The target was human Mucin-6 (MUC6), a gel-forming mucin of the stomach lining. The site consisted of a small hydrophobic patch on its strands, bordered by loops and a short helical stretch.

Target sequence: GHCSLEGGSFVTTFDARPYRFHGTCTYILLQSPQLPEDGALMAVYDKSGVSHSETSLVAVVYLSRQDKIVISQDEVVTNNGEAKWLPYKTRNITVFRQTSTHLQMATSFGLELVVQLRPIFQAYVTVGPQFRGQTRGLCGNFNGDTTDDFTTSMGIAEGTASLFVDSWRAGNCPAALERETDPCS

The starting design, a helical minibinder of 89 residues: DTLREEAERLYDEARKLMEEAIRAFEAGNFEEAFRLAMEAGRLITEAIRLAAEAIKEGDTDPWAILLLRYAEWLAEIVEEFIERVAEEL

A model of the two together, with the target as the first chain:
Amino acid sequence: GHCSLEGGSFVTTFDARPYRFHGTCTYILLQSPQLPEDGALMAVYDKSGVSHSETSLVAVVYLSRQDKIVISQDEVVTNNGEAKWLPYKTRNITVFRQTSTHLQMATSFGLELVVQLRPIFQAYVTVGPQFRGQTRGLCGNFNGDTTDDFTTSMGIAEGTASLFVDSWRAGNCPAALERETDPCS
Amino acid sequence: DTLREEAERLYDEARKLMEEAIRAFEAGNFEEAFRLAMEAGRLITEAIRLAAEAIKEGDTDPWAILLLRYAEWLAEIVEEFIERVAEEL
Repeated sequence: GHCSLEGGSFVTTFDARPYRFHGTCTYILLQSPQLPEDGALMAVYDKSGVSHSETSLVAVVYLSRQDKIVISQDEVVTNNGEAKWLPYKTRNITVFRQTSTHLQMATSFGLELVVQLRPIFQAYVTVGPQFRGQTRGLCGNFNGDTTDDFTTSMGIAEGTASLFVDSWRAGNCPAALERETDPCS
Repeated sequence: DTLREEAERLYDEARKLMEEAIRAFEAGNFEEAFRLAMEAGRLITEAIRLAAEAIKEGDTDPWAILLLRYAEWLAEIVEEFIERVAEEL
């Protein structure tokens, strides 16, 4: 399964459902019982222009009980707040420079993350077949059916991306509706 | 902090009970599977309440929200399993 986070806050789910959203928060991309130690992949978005519709990916975070690996647009990799030289290895995770413009996080549990650092900070998530039907978050549920990819954290399938995306916030940030009341947007 | 830690312990215990319930179901011990799943459901309900309360009281650790999301998902699994076991009783 492949999920992509591309410029302008565009997302394509594991079931190939494309959408765009407006947000300046940390969101859960992927959670699954297949990730050890209650792991999750998260994405951090921030304002990239003068309006709310101009948001972009600024970091990708892998969080578990053992690790908090942050790959940020300033090309710094940290684990639990400490900067790390690449290649960086834990028991199950290796982070390394794939090319001059791409970093890769490879894992023993079927998750692979490729981060494009330049010219635009983008991320590409790949999961093995054992994840089929066992994912939640912005990357969808990986069940082969695009009609329920907008399933919220409460298990409700929504028809709009904004309600779906807001349900997967993982930080202290305003909901999309609150931001939409800004007179300058 | 103590609310989030308590929620985590209850979530962990509920997950272990569900593993036992599934093993009991596979062995054909449906009354045992039902009992274990009902207890897991009680624990996960309390874990959800405590995690949500921690967030409401200002716990900004991303782990608090992640724990809540995993607990909510486990609760759905427990509910579906209870319905499945009840068909065998």

All structures and binding outcomes here came from computational prediction, and none was measured in an experiment.

At the start, the binder's third helix lay across the site, with L66 on the target's A40, M42 and L63, and with R69, Y70 and W73 covering the surface nearby. Its first helix presented E8, Y11, D12 and R15 to the target's charged D38 and R65.

In the first round, L66->W appeared to compromise predicted binding. The leucine had rested on the hydrophobic patch, whereas the tryptophan variant could not be placed reliably on the target. The indole was probably too bulky for that space, and leucine stayed.

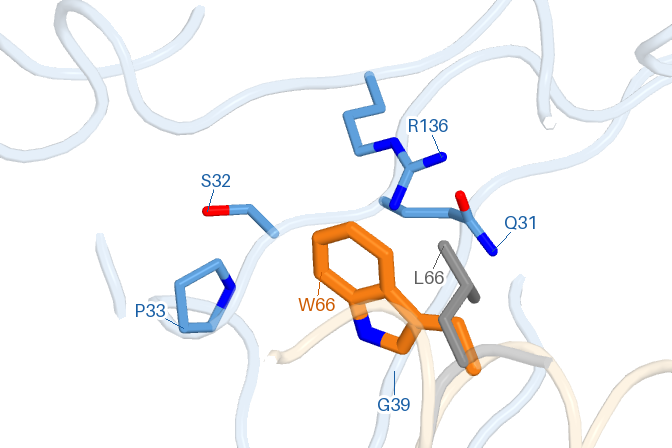
L66->W near target Q31, S32, P33, G39 and R136, with the old binder laid onto the new pose, the old side chain gray, the new one orange and target residues blue. Dashes in these pictures mark polar contacts in a single prediction; the description keeps to bonds found in a majority of the models.

Here is what I65->L did one residue earlier: it lowered predicted affinity. Isoleucine had leaned against the target's A170, and with leucine the binding mode became uncertain. The two are isomers, so shape was a likelier cause than size or hydrophobicity. The starting design stood.

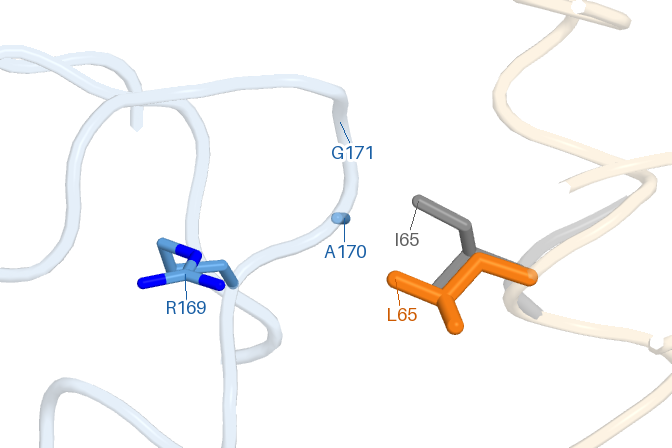
I65->L beside target R169, A170 and G171.

Next to the starting design, the A64->I variant was predicted to bind better, and it became the best design so far. Neither side chain held a steady target contact, but the binder's P62 now met target M42 and L66 gained a backbone hydrogen bond to target Q31, while E8 let go of target R65. The substitution may have acted indirectly, by adjusting how helix 3 sat.

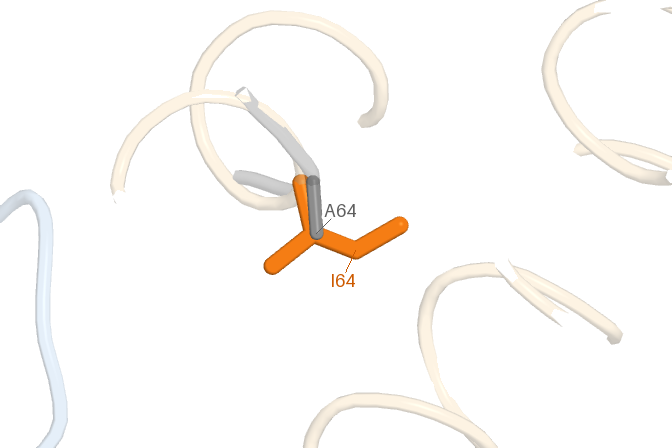
A64->I, with no target residue close enough to draw.

The pair I64->T/E72->L amounted to a downgrade in modelled binding and was dropped. E72, on helix 3, had only grazed the target's S153 and M154, and I64 had no regular partner, yet the variant found no dependable pose. The two effects could not be separated.

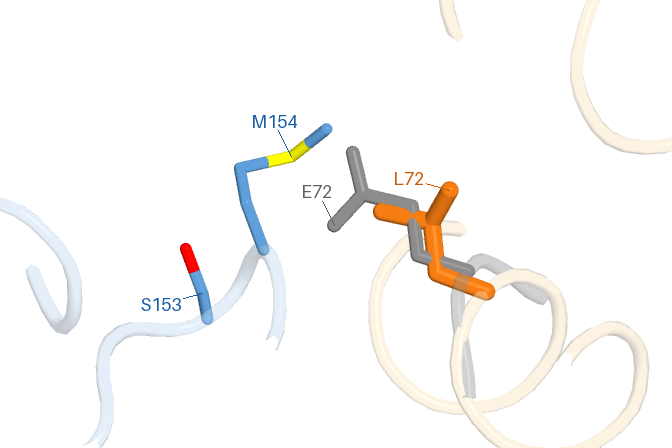
E72->L beside target S153 and M154.

In the next round, Y11->F/I64->T appeared to compromise predicted binding severely. Y11 was then making only glancing contact with the target's D38 and R65, so the removal of its hydroxyl did not readily explain why the whole pose became uncertain. Neither substitution was kept.

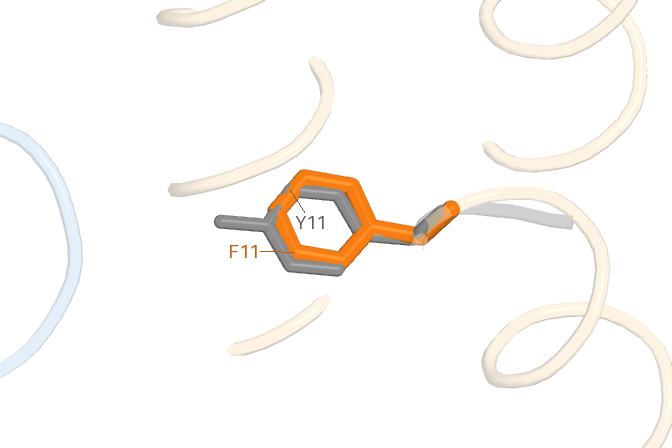
Y11->F, with the old binder laid onto the new pose and no target residue within drawing distance.

What E57->K/I64->T did was raise predicted affinity slightly, and both were carried forward. Neither position 57, on helix 2, nor position 64 engaged the target steadily before or after. The binder's loop residue T60 settled against target N172, while L66 lost its contacts with target I28, Q31 and L63. This mixed exchange gave no clear reason for the gain.

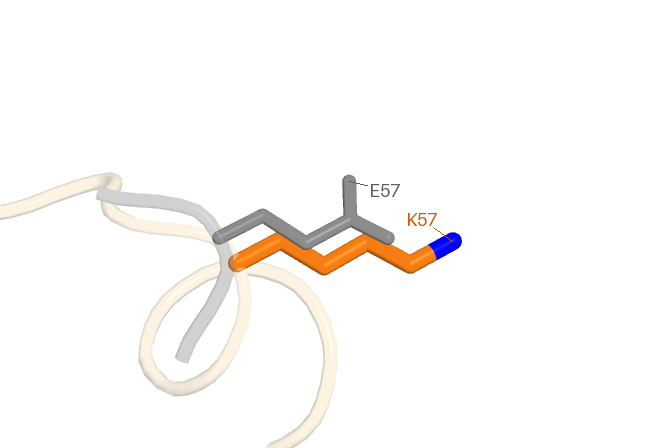
E57->K, with no target residue near enough to show.

Against the best design so far, the E8->Q/D12->W variant was predicted to bind far worse and was discarded. Both helix 1 carboxylates had formed salt bridges with the target's R65, and afterwards no trustworthy pose emerged. Losing both charges, adding a bulky ring at a polar edge, or the two together could have been responsible.

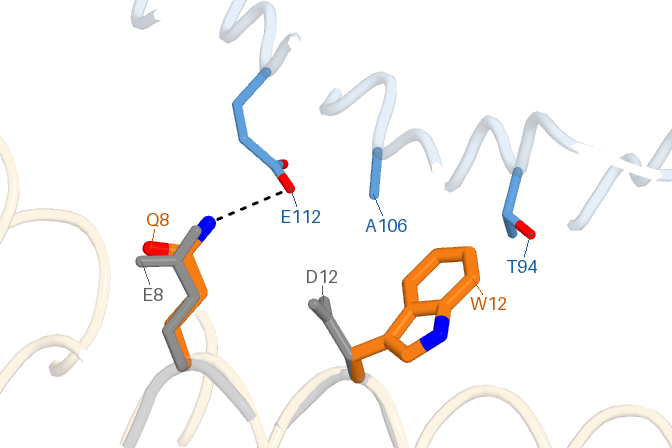
E8->Q/D12->W with target T94, A106 and E112, the old binder laid onto the new pose.

Think of E19->R/K57->E as neutral for predicted binding. These charge reversals, on helices 1 and 2, involved no lasting target contact in either form, which fitted the lack of effect. The best design so far kept E19 and K57.

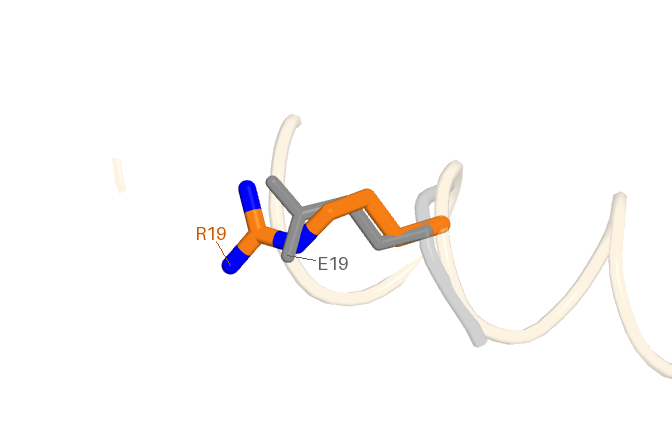
E19->R, with no target residue in drawing range.

By the calculation, E8->Y/K57->E appeared to boost binding slightly, and the pair was adopted. Tyrosine still lay against the target's R65 but gave up the salt bridge, and the binder's D12 lost its own bridge to that arginine. Two like-charge approaches also vanished, binder D12 to target D38 and binder R15 to target R65, so reduced repulsion may have offset the losses. Position 57 stayed out of the interface.

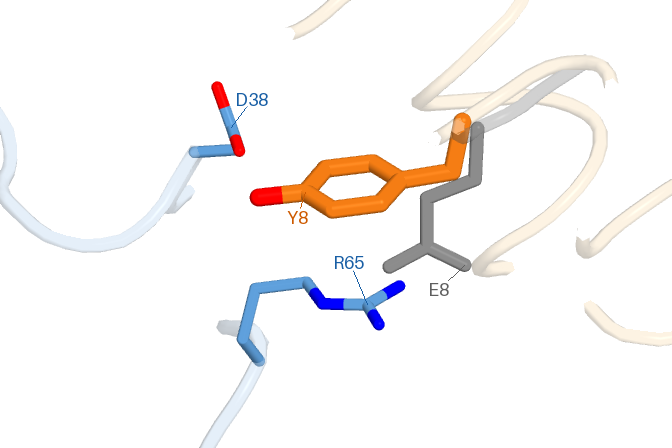
E8->Y beside target D38 and R65.

The effect of Y8->E/D12->Q was to lower predicted affinity, so Y8 and D12 remained. Q12 made a hydrogen bond to the target's D38 where the aspartate had lacked a steady partner, but the restored E8 scarcely reached target R65. The new bond seemingly did not make up for the looser hold on the arginine.

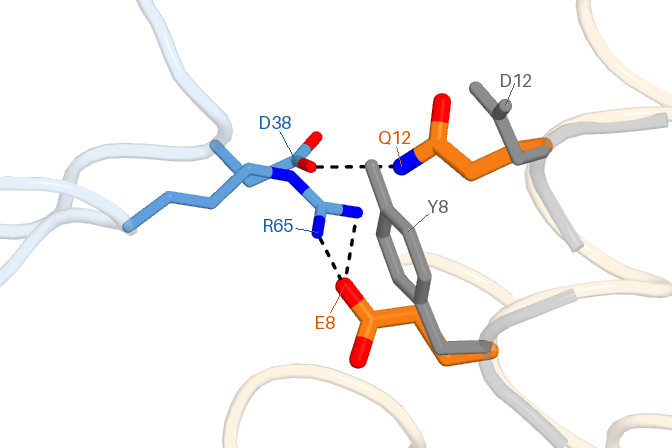
Y8->E/D12->Q beside target D38 and R65.

Compared with the best design so far, the Y8->E/E72->Q variant bound slightly better in the model and took its place. This time E8 both lay against the target's R65 and formed a salt bridge with it, and D12 regained its bridge too, despite again approaching target D38. Q72 brushed target S153 and M154 just as glutamate had. The contrast with the previous round hinted that E8 worked best alongside D12, though position 72 also differed.

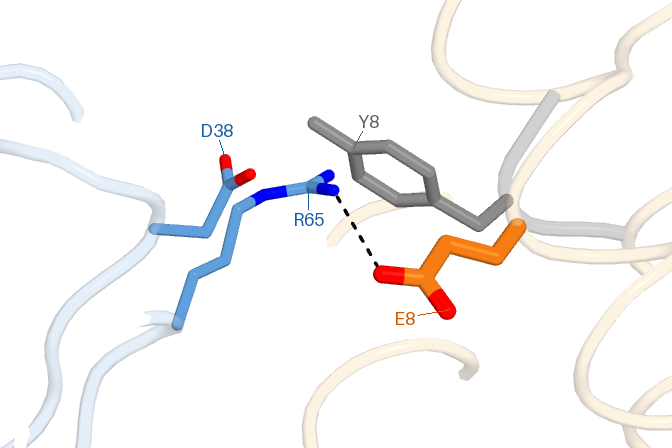
Y8->E beside target D38 and R65.

T64->V/Q72->E came out as a large downgrade to predicted binding and was rejected. Valine, like threonine, had no steady target contact, and E72 skimmed only the target's S153. The binder's L66 actually recovered its contacts with target I28, Q31 and L63, so the contacts did not account for the drop.

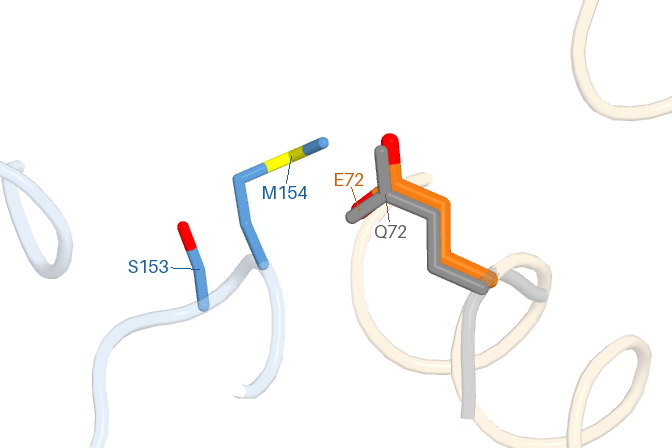
Q72->E near target S153 and M154.

As modelled, Q72->E/I77->L appeared to compromise binding, and it too was set aside. Position 72 kept its light touch on the target's S153 and M154, and position 77, further along helix 3, had no consistent partner with either side chain. Nothing at the interface explained the loss.

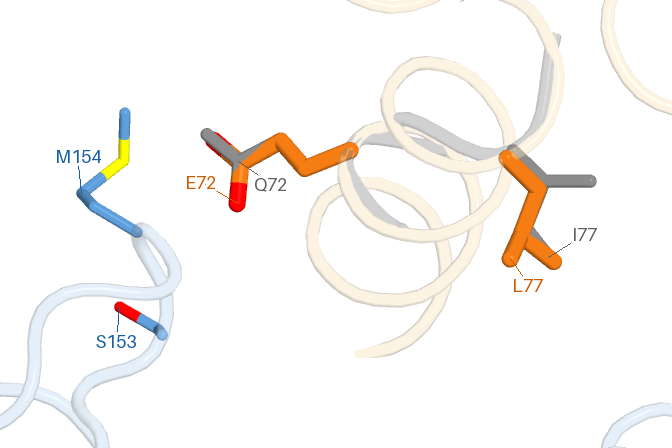
Q72->E/I77->L, with target S153 and M154.

Here is what A52->E/T60->E/I65->Y did: it raised predicted affinity, and all three were carried forward. Y65 lay on the target's A170 and G171, as isoleucine had by then, and a flat ring plausibly suited a loop with such small side chains. In the binder's loop, position 60 shifted its faint contacts from target G171 and N172 to A170 and N172, while position 52 on helix 2 stayed clear of the interface. No single substitution could be credited.

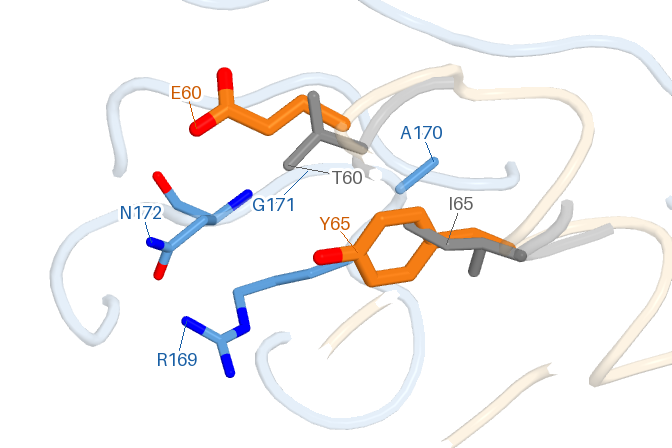
T60->E/I65->Y beside target R169, A170, G171 and N172.

Next to that design, the Y11->F variant was predicted to bind about equally well and was not adopted. Phenylalanine lost the hydrogen bond to the target's D38 and merely brushed D38 and R65, while the binder's E60 and Q72 closed onto target N172 and M154, respectively. The hydroxyl thus looked dispensable here, despite the steep fall when this substitution had accompanied I64->T.

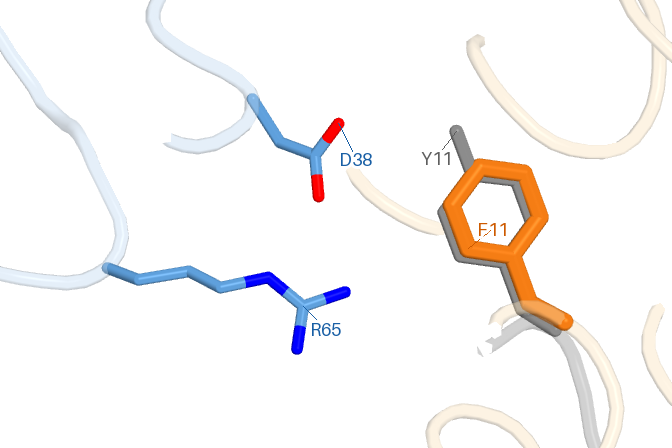
Y11->F beside target D38 and R65.

W63->S could likewise be thought of as neutral for predicted binding. This helix 3 tryptophan had covered the target's D38, L63 and R65, whereas serine hardly reached L63, and the binder's Y11 lost its hydrogen bond to D38 as well. The large ring apparently contributed less than its contacts suggested, although W63 was retained.

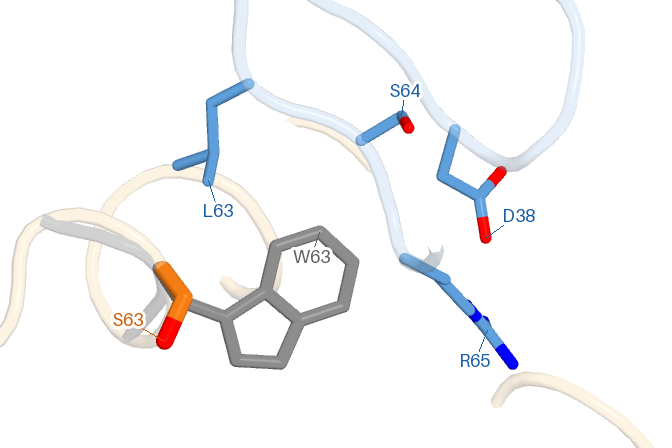
W63->S beside target D38, L63, S64 and R65.

On its own, Q72->E appeared to be neutral in the prediction, and Q72 stayed. Either side chain only grazed the target's S153 and M154, and the binder's R69 gained a hydrogen bond to S153. This pointed to T64->V and I77->L as the likelier causes of the earlier losses, though the surrounding design had since changed.

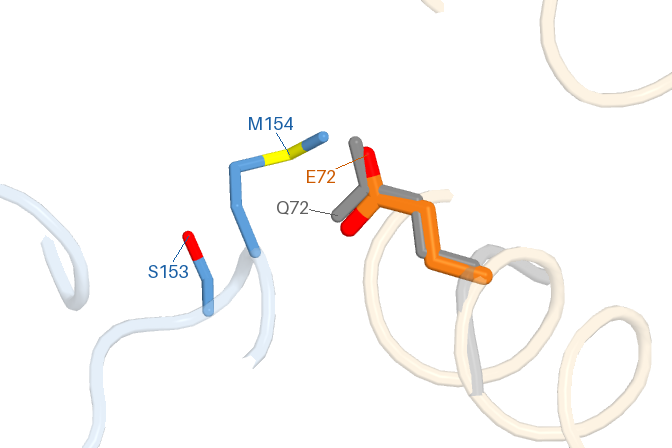
Q72->E beside target S153 and M154.

What M38->K/Q72->E did was leave predicted affinity about unchanged, so neither was kept. The binder's position 38, on helix 2, had no steady target contact either way, and position 72 remained peripheral. Y65 gained contact with target R169 and a hydrogen bond to the backbone of G171, and E60 met target N172, while E8 lost its packing against target R65, all to no clear net benefit.

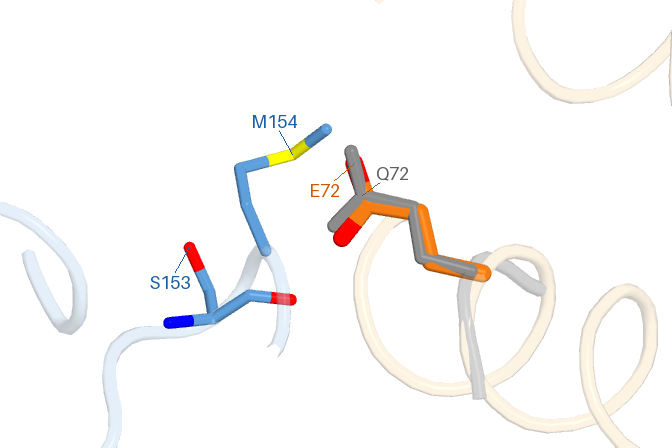
Q72->E, with target S153 and M154 alongside.

The best design overall was therefore the one from the fourteenth round, which differed from the start by A52->E/T60->E/A64->T/I65->Y/E72->Q. It was predicted to bind far better than the starting design, with a confidently modelled interface.

Final sequence: DTLREEAERLYDEARKLMEEAIRAFEAGNFEEAFRLAMEAGRLITEAIRLAEEAIKEGDEDPWTYLLLRYAQWLAEIVEEFIERVAEEL

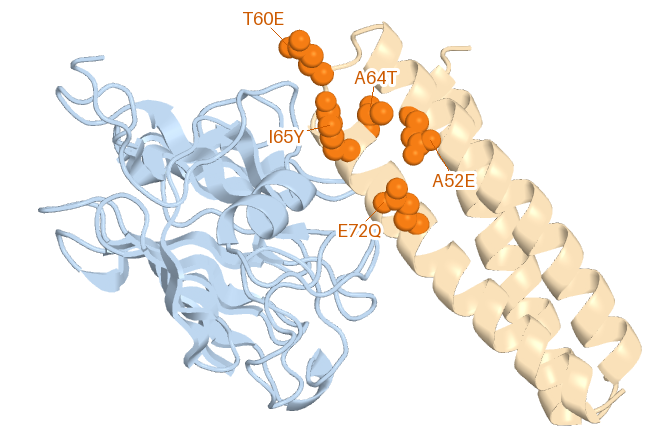
The final complex, with the target pale blue, the binder pale orange and the side chains that differ from the start as orange spheres.

Taken together, the predictions favored a binder that laid helix 3 across the site, with leucine rather than tryptophan at 66 on the target's A40, M42 and L63, and P62 also on M42. The binder's R69 stretched over target I28, S153 and W168 and hydrogen-bonded to the backbone of S167. Y70 lay on target Q31, S32 and D38 and bonded to the backbone of S32 and G39, W73 covered target Q31 to P33 and Q134 to R136, and E76 paired with target R136. Of these binder positions only 66 was varied, so the case for the rest came from contacts alone. At 65, facing target A170 and G171, isoleucine served and tyrosine belonged to the best combination, but leucine was one to avoid.

On helix 1, the predictions favored acidic E8 and D12 against the target's R65, with tyrosine a workable alternative at 8, and the basic R15 paired with target D38. Both variants that replaced D12 fared worse. The Y11 hydroxyl and the W63 ring were each dispensable in the final design, and position 72 accepted glutamine or glutamate. Residues without steady target contacts still called for care: isoleucine improved on alanine at 64 and threonine served there in the best design, while valine at 64 and leucine at 77 appeared only in variants with weaker predicted binding.